# Holding an Oily Strand Among Charges: A Nanobody Against an ATP-Binding Protein

How does a small protein domain grip a surface that mixes oily strand residues with charged side chains of both signs? Greasy contacts need close-fitting shapes, while each charge wants an opposite partner and shuns its own kind. The target is an ATP-binding protein from a Clostridiaceae bacterium, and the binder is a nanobody, which touches it mostly through three loops, CDR1 to CDR3. The structures and the rankings here all come from computation; no experiment has yet checked any of these effects.

Target sequence: MIKVIYGPKGTGKTKLLVDSANRMAKQAKGTVVFIDDSTKLIYDLSHRIRFVNVSEYPPLNHESFFGFICGILSQDYDIEGIFIDRINFITKENIEEFESFFKKLKVLAENHKTLFFITLNGPAEKMPDFLRQYTE

Starting nanobody, the first parent sequence: QVQLVESGGGLVQAGGSLRLSCAASGSVSNVFYMGWYRQAPGKQRELVAAISHEGSTEYADSVKGRFTISRDNAKNTVYLQMNSLKPGDTAVYYCNLLLYSGGKAQEYWGQGTQVTVSS

Predicted complex (target, then binder):
């Protein structure tokens, strides 16, 4: 399952994502992963969450980031949820570059029975149409 | 296993108020996300407001300052207080819930409740 929250920069999306990750991790028997481009949130996350700071690695684009996620999943078959804050800030690409990424991610999520809960920052009036199926 | 029932929709004049309720019943446990969505004729469904179990909220820009999402965990109920309603708020409003059960995240939707704002 893929759940996307899209909207302008603000504290609401990130705090909602952190709260949801912590709540799921409290009940999950397997692993919950949280992916971000900094360490600012590490103290807001439960110690049960595997935190991944992508800034520790060479710059990623949407294709290499997909491979990065596959690498995470291939090492741990007990991952039940992957929470990603501000995905378009991780790759520094326009949101329009992500259509093929989300199509592939949907197949990956179904095959591994993993929740992907993702935030994106962008103006409300400029939300790409392909994202709407993931925001419902 | 889980059923969501929306109520509180109806016809209201512009500038008026409505309060939507969404009651969850059945095997309701481990809820981590609750949201209100809306779909106007000829448009795709959009997020209106969301709330975590801990009370963190997110609002669509078009409703910020006019709508308030809230929750009652004891009753497994989420509310949407809609003030200063505009004709552009006319839509079917859907309740959405994510919970963890059976070793995975699960998503549930209500059947929707119609809100019509006349000018």
């Amino acid at each position: 399952m893929i759940k996307v929250i899209y909207g302008p920069k603000g504290t609401g999306k990130t705090k909602l994502l952190v709260d949801s990750a912590n709540r799921m991790a409290k009940q999950a028997k397997g692993t919950v992963v949280f992916i971000d481009d900094s360490t600012k949130l590490i103290y807001d996350l439960s110690h049960r969450i595997r935190f991944v700071n992508v800034s520790e690695y060479p710059p990623l684009n949407h294709e290499s980031f997909f491979g990065f996620i596959c690498g995470i999943l291939s090492q741990d078959y007990d991952i039940e949820g992957i929470f990603i804050d501000r995905i378009n800030f991780i790759t520094k690409e326009n949101i329009e570059e992500f259509e093929s990424f989300f199509k592939k991610l949907k197949v990956l999520a179904e095959n591994h029975k993993t929740l992907f809960f993702i935030t994106l920052n962008g103006p409300a009036e400029k939300m790409p149409d392909f994202l709407r199926q993931y925001t419902e | 296993q889980v059923q969501l029932v929306e109520s509180g929709g109806g016809l209201v004049q512009a500038g008026g108020s409505l309060r939507l309720s969404c009651a969850a019943s059945g095997s309701v446990s481990n809820v981590f996300y609750m949201g209100w969505y809306r779909q106007a004729p000829g448009k795709q469904r959009e997020l209106v407001a969301a709330i975590s179990h801990e009370g963190s909220t997110e609002y669509a820009d078009s409703v910020k300052g006019r709508f308030t999402i809230s929750r009652d965990n004891a009753k497994n109920t989420v509310y949407l207080q809609m003030n200063s309603l505009k004709p552009g708020d006319t839509a079917v409003y859907y309740c959405n819930l994510l919970l963890y059960s059976g070793g995975k995240a699960q998503e549930y939707w209500g059947q929707g409740t119609q809100v019509t704002v006349s000018s």

Residues are numbered sequentially along each chain, not by an antibody scheme.

## 1. Trial 1: Y33S/S52V/L98D/Y100G

Q: Binder residues Y33 (CDR1), S52 (CDR2), and L98 and Y100 (CDR3) all touch the target. What happens when they become serine, valine, aspartate and glycine together?

A: The set is strongly disfavored by the calculation, and the parent sequence stays. In the parent, Y33 lies against target K3, I5, L16 and F117, and L98 against K3 and F117. S52 hydrogen-bonds to D19, while Y100 covers M24, Q27 and A28 and hydrogen-bonds to E80. The variant has no dependable predicted placement, so its new contacts cannot be read. Losing two aromatic rings and a leucine probably strips away much of the greasy contact, but the four effects cannot be separated.

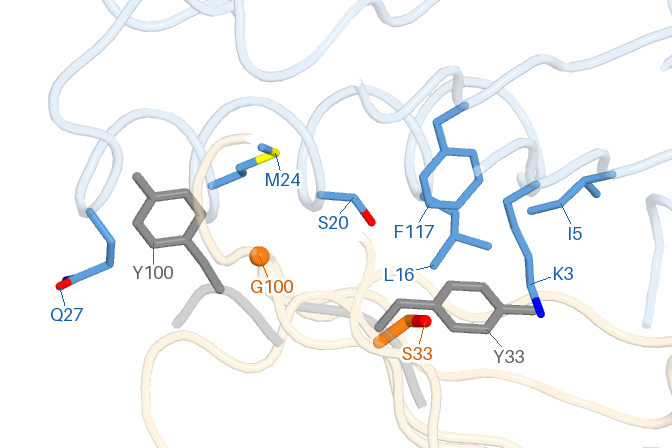
Close-up of Y100G and Y33S laid onto the earlier design's pose, with old side chains gray, new ones orange, and target residues including K3, I5, M24 and F117 blue. Only one of the repeated predictions is pictured each time, with dashes for its possible hydrogen bonds; the text goes by what most predictions agree on, which may be fewer bonds.

## 2. Trial 2: S56R

Q: S56, in CDR2, sits against target K15 and hydrogen-bonds to D19. Would a long, positive arginine do better?

A: It ranks worse than the parent sequence, which is kept. R56 does form a salt bridge with D19, yet it also brings its positive charge close to K15. That repulsion may cost more than the new salt bridge returns.

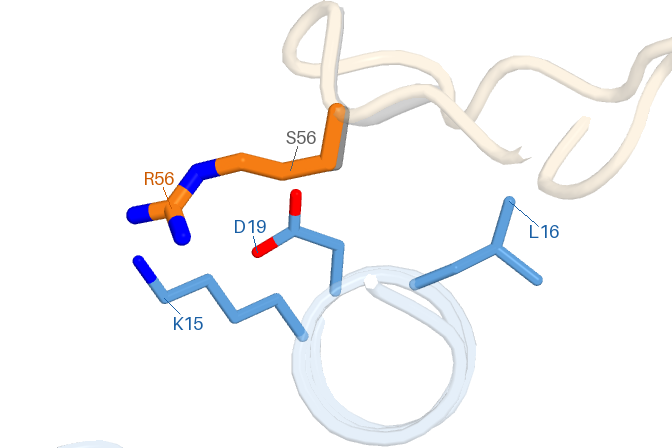
Close-up of S56R with target residues K15, L16 and D19.

## 3. Trial 3: F32K/E58V/L98P/A105P

Q: This replacement spans all three loops: F32 (CDR1), E58 (CDR2), and L98 and A105 (CDR3). Can the interface absorb a lysine, a valine and two prolines?

A: The variant is a far poorer predicted binder, and the parent sequence is unchanged. F32 had nestled among target S20, R23, M24, L115 and F117, with its backbone hydrogen-bonded to S20. E58 contacted G12 and K13, L98 met K3 and F117, and A105 touched L115. No trustworthy pose replaces these contacts. A lysine beside R23 would set like charges together, a plausible part of the problem, though no single change can be blamed.

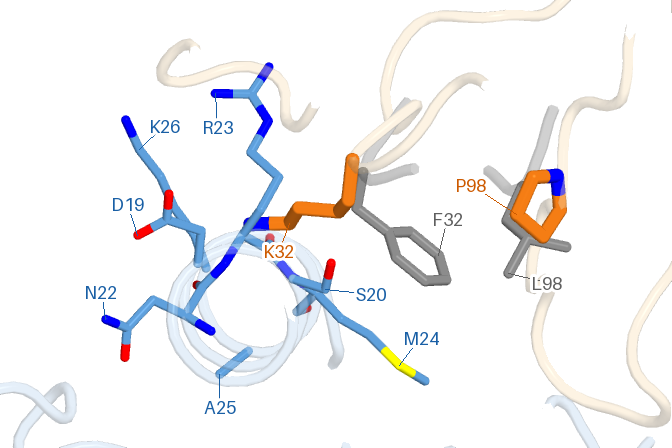
Close-up of F32K and L98P laid onto the earlier design's pose, with target residues including S20, R23 and M24.

## 4. Trial 4: H53Y

Q: H53, in CDR2, both touches and hydrogen-bonds to target R23. What if it becomes tyrosine?

A: The replacement is favored by the calculation, and H53Y is carried forward into the parent sequence. Y53 still rests on R23 but no longer hydrogen-bonds to it. Elsewhere, binder L47 now meets target I5, and Y100 gains a hydrogen bond to the backbone of K29. Tyrosine's larger aromatic surface against R23 may outweigh the lost bond.

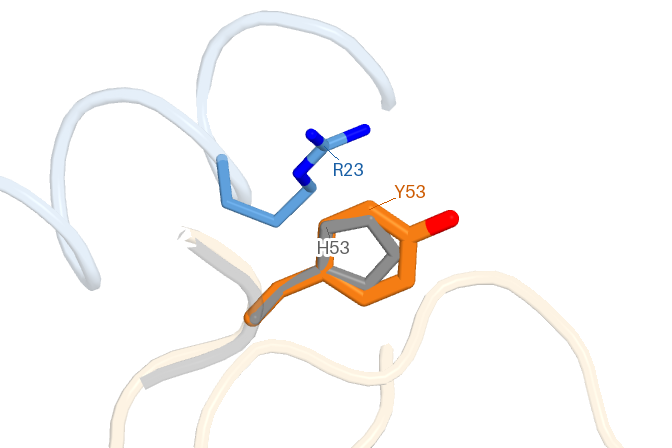
Close-up of H53Y with target residue R23.

## 5. Trial 5: E107D

Q: E107, in CDR3, touches target M1 and forms a salt bridge with K3. Aspartate has the same charge on a shorter side chain. Is that enough?

A: The variant scores far below the parent sequence in the model, so E107 stays. D107 still touches M1, but the salt bridge to K3 is gone. The likely reason is reach: the shorter acid appears unable to keep its partner.

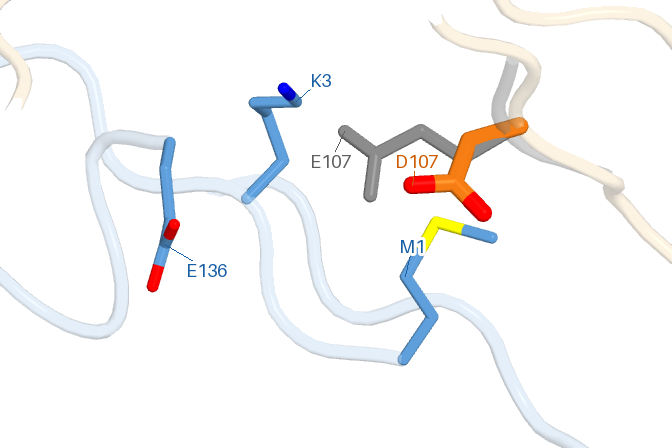
Close-up of E107D with target residues M1, K3 and E136.

## 6. Trial 6: Y53R

Q: The tyrosine now at position 53 lies on target R23. Could an arginine take its place?

A: This is computed to be highly unfavorable, and Y53 remains. The model finds no reliable placement for the variant, so only the parent's contact with R23 can be described. Arginine would bring a second positive charge to R23, and repulsion is a reasonable suspect.

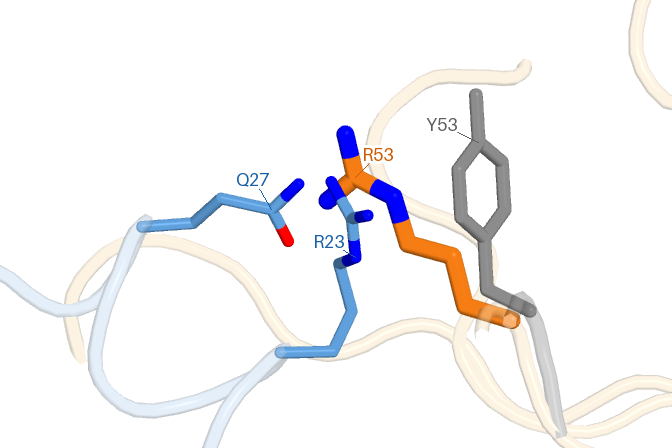
Close-up of Y53R laid onto the earlier design's pose, with target residues R23 and Q27.

## 7. Trial 7: F32W/S52G/Y53Q/Y100S

Q: Here F32 gains a bigger ring, S52 loses its side chain, and Y53 and Y100 give up their rings for glutamine and serine. How does the mixture fare?

A: It ranks far worse, and the parent sequence holds. The parent has F32 among S20, R23, M24 and L115, S52 bonded to D19, Y53 on R23, and Y100 across M24, Q27, A28 and E80. The variant's own arrangement is too uncertain to interpret. Two lost aromatic surfaces may contribute, but the trial cannot apportion the damage.

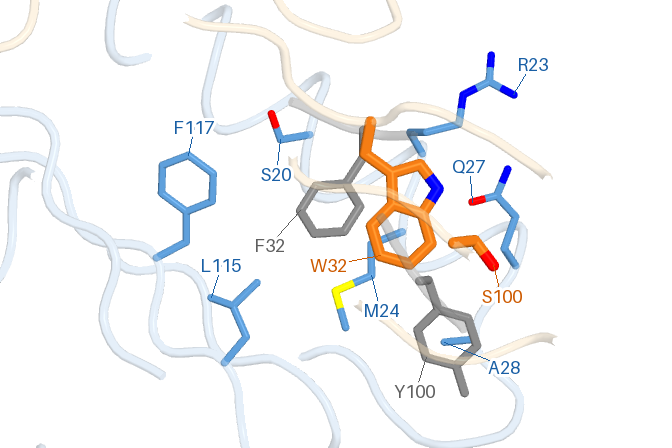
Close-up of F32W and Y100S laid onto the earlier design's pose, with target residues including R23, M24, A28 and L115.

## 8. Trial 8: Y33R/S52L/Y53F/Q106V

Q: Y33R adds a charge in CDR1, S52L and Y53F make CDR2 greasier, and Q106V does the same in CDR3. Does the surface welcome this?

A: The combination is strongly disfavored by the calculation, leaving the parent sequence in place. Y33 had been packed against K3, I5, L16 and F117, S52 bonded to D19, and Y53 set on R23; Q106 made only slight contact with M1. No firm pose emerges for the variant. An arginine at 33 would sit near positive K3 and oily neighbors, a poor chemical match, though the other three changes may matter too.

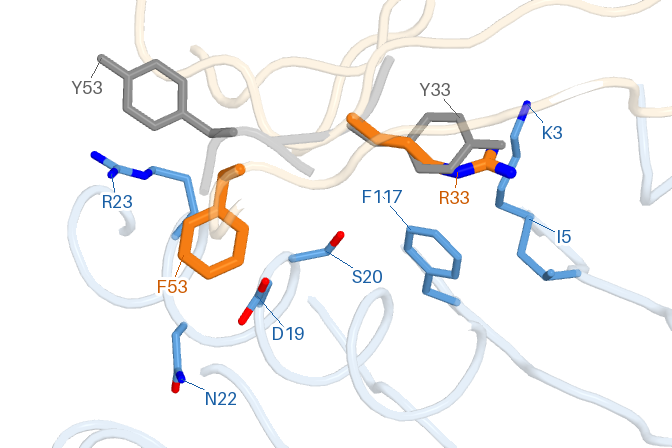
Close-up of Y33R and Y53F laid onto the earlier design's pose, with target residues including K3, I5, R23 and F117.

## 9. Trial 9: F32L/Y33G/Y100D/G103R

Q: Two CDR1 rings shrink to leucine and glycine, while in CDR3 Y100 becomes aspartate and G103 becomes arginine. What is the verdict?

A: The variant is a much poorer predicted binder, and none of its edits is kept. F32 and Y33 supplied greasy contacts in the parent, Y100 hydrogen-bonded to E80 and the backbone of K29, and G103 only grazed E80. The new contacts cannot be modelled with confidence. An aspartate at 100 would place a negative charge near E80, one possible cost among several.

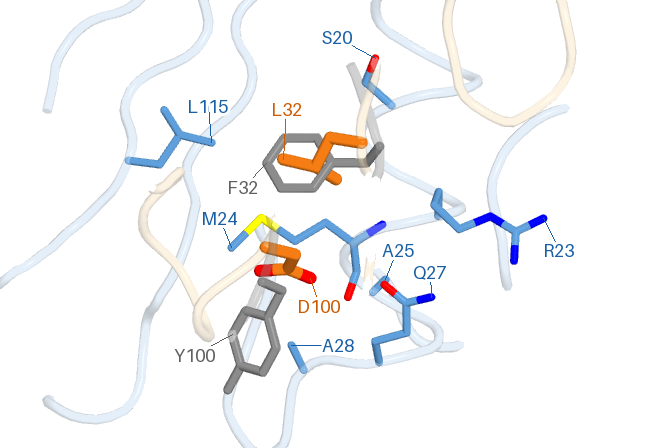
Close-up of Y100D and F32L laid onto the earlier design's pose, with target residues including R23, M24, A28 and L115.

## 10. Trial 10: E54G

Q: In the current parent sequence, E54 of CDR2 forms a salt bridge with target R23 but also sits near D19, which is negative too. What if glycine removes the whole side chain?

A: The change ranks far worse, so E54 stays. G54 has only a faint contact with D19, and the salt bridge is gone. Glycine offers no side chain to pack and makes the loop more flexible, which may explain the large drop.

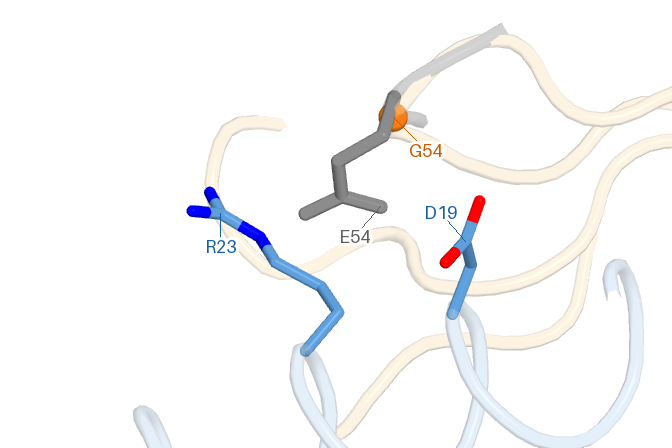
Close-up of E54G with target residues D19 and R23.

## 11. Trial 11: G103R

Q: G103, in CDR3, barely meets target E80. What does arginine do there on its own?

A: It is computed to be favorable, and G103R joins H53Y in the parent sequence. R103 forms salt bridges with D78 and E80 and lies against K29. A positive side chain facing two acids is a natural match. The same replacement belonged to the losing set of trial 9, a reminder that a group's result does not judge each member.

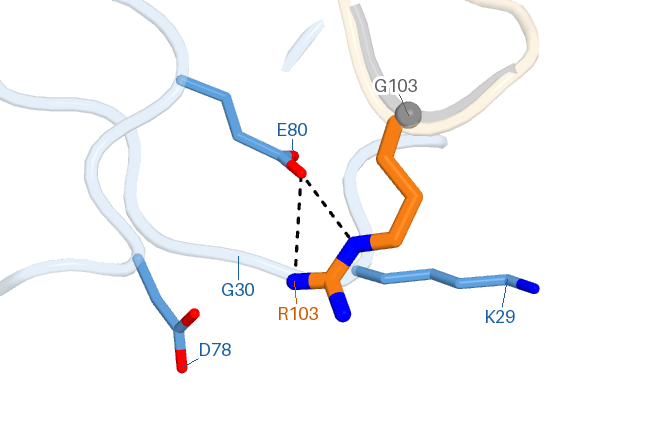
Close-up of G103R with target residues K29, G30, D78 and E80.

## 12. Trial 12: N30G/F32L/E54A/E58A

Q: Four side chains shrink at once, two in CDR1 and two in CDR2. Does trimming weaken the grip?

A: The set ranks better than its parent, and all four replacements are carried forward. On paper much is lost: N30's packing on Q27, F32's contacts with S20 and L115, E54's salt bridge to R23, and E58's hydrogen bonds around T11, G12 and K13. In return, L32 keeps R23 and M24, A54 packs on D19, and A58 touches G12. V31's backbone now hydrogen-bonds to R23, Y33 to K3, and Q44 to D129. Removing the acid near D19 may relieve repulsion, but the gain belongs to the set.

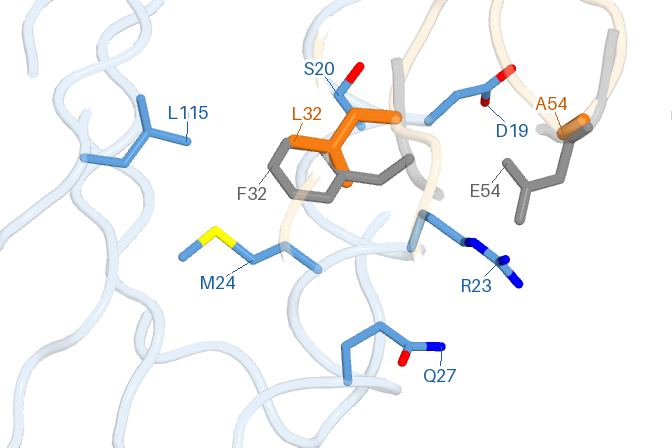
Close-up of F32L and E54A with target residues including D19, R23, M24 and L115.

## 13. Trial 13: Y100Q

Q: Y100 in CDR3 touches target M24, A28 and E80 and hydrogen-bonds to E80. Can glutamine, polar but without a ring, stand in?

A: It scores below the parent sequence in the model, and Y100 is retained. Q100 keeps only M24. R103 picks up contacts with D78 and the backbone of I79, but they do not rescue the ranking. The lost aromatic surface is the likeliest cause.

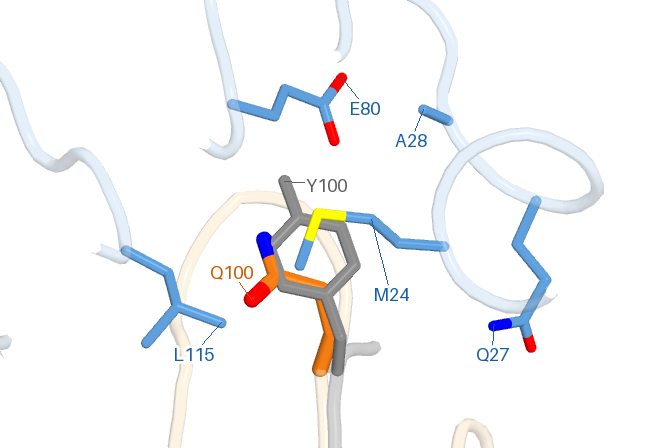
Close-up of Y100Q with target residues including M24, A28 and E80.

## 14. Trial 14: S52G

Q: S52 in CDR2 hydrogen-bonds to target D19. How much is that worth if glycine removes it?

A: The variant ranks about level with the parent sequence, which stays as it is. G52 only brushes L16 and D19, but the backbones of Y53, A54 and G55 now hydrogen-bond to D19. These new bonds may offset the lost one.

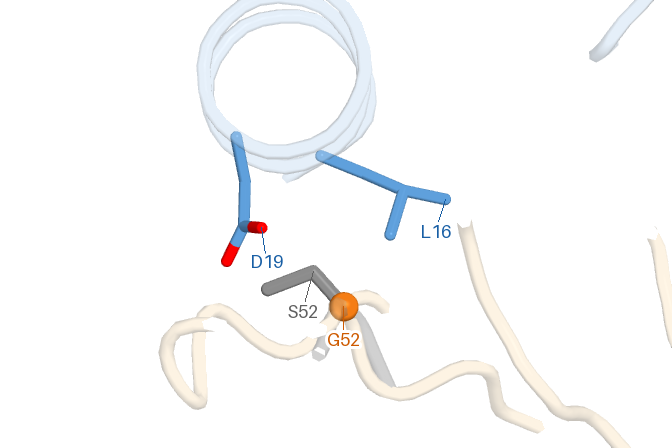
Close-up of S52G with target residues L16 and D19.

## 15. Trial 15: V31I/Y33A/A58N/L98F

Q: Three side chains grow, at 31, 58 and 98, while Y33 shrinks to alanine. Which way does the balance tip?

A: The set is strongly disfavored by the calculation, and the parent sequence stands. I31 keeps its backbone bond to R23, N58 gains hydrogen bonds at T11, and F98 adds L115 to its contacts. A33, however, has no lasting contact, where Y33 bonded to K3 and packed on L16 and F117. That loss is the clearest suspect, not a proven culprit.

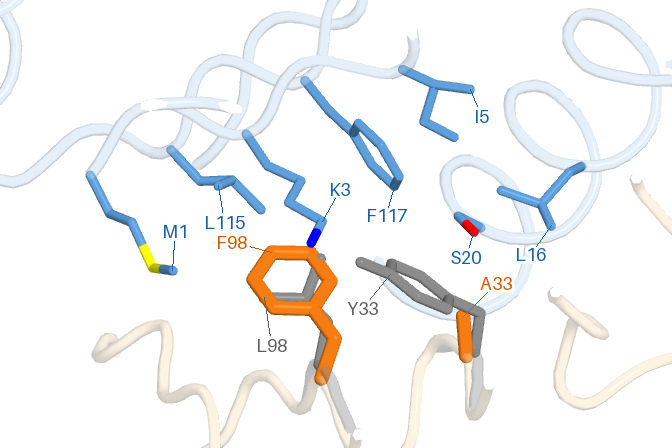
Close-up of L98F and Y33A with target residues including K3, L16, L115 and F117.

## 16. Trial 16: V31D

Q: V31 in CDR1 meets target R23 through its backbone alone. Does an aspartate side chain matter there?

A: It is a poorer predicted binder, and V31 is kept. The backbone bond to R23 survives, Y33 gains contact with K3, and A54 loses its packing on D19. These small shifts do not clearly explain the result.

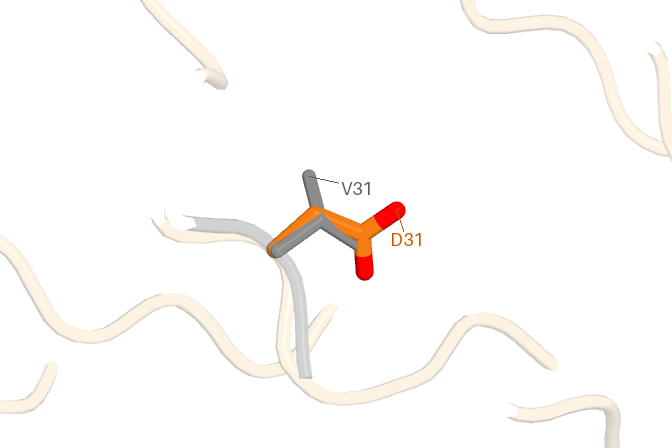
Close-up of V31D, where no target residue is close enough to be drawn.

## The best design

The best design is the parent sequence left by trial 12, carrying N30G, F32L, H53Y, E54A, E58A and G103R. It is predicted to be a far better binder than the starting nanobody.

Final sequence: QVQLVESGGGLVQAGGSLRLSCAASGSVSGVLYMGWYRQAPGKQRELVAAISYAGSTAYADSVKGRFTISRDNAKNTVYLQMNSLKPGDTAVYYCNLLLYSGRKAQEYWGQGTQVTVSS

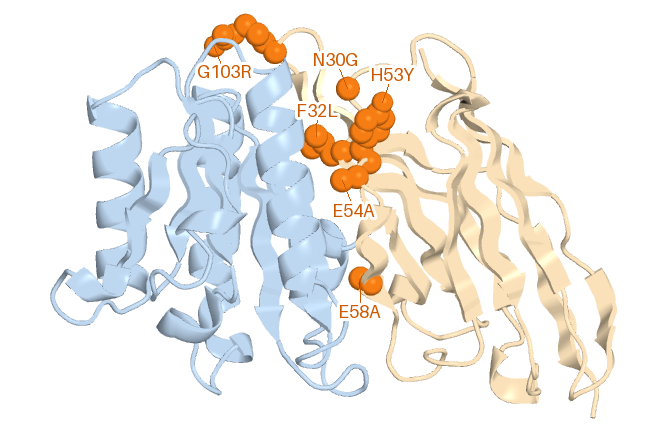
The whole final complex, target pale blue and binder pale orange, with the side chains that differ from the start shown as orange spheres.

## What this target wants from a binder

The predictions favor a greasy, partly aromatic core flanked by well-matched charges. At 33, tyrosine serves K3, L16 and F117; serine, arginine, glycine and alanine all appeared in losing sets, though never alone. At 98, leucine covers M1, K3 and F117, and its replacements also failed only in company. At 100, tyrosine suits M24, A28 and E80, and glutamine alone is worse.

Charge needs both the right sign and the right length. Glutamate at 107 pairs with K3, where aspartate falls short, and arginine at 103 answers D78 and E80. Near R23, tyrosine at 53 is preferred to histidine, and arginine there is strongly disfavored. Arginine at 56, close to K15, is also best avoided.

Around D19, small side chains seem sufficient. Serine or glycine at 52 ranks about equally, and alanine at 54 belongs to a favorable set, whereas glycine at 54 did badly in an earlier parent. Leucine at 32 and the trimmed residues at 30 and 58 share that set's credit, so their separate worth remains open. Aspartate at 31 is disfavored for reasons the contacts leave unclear.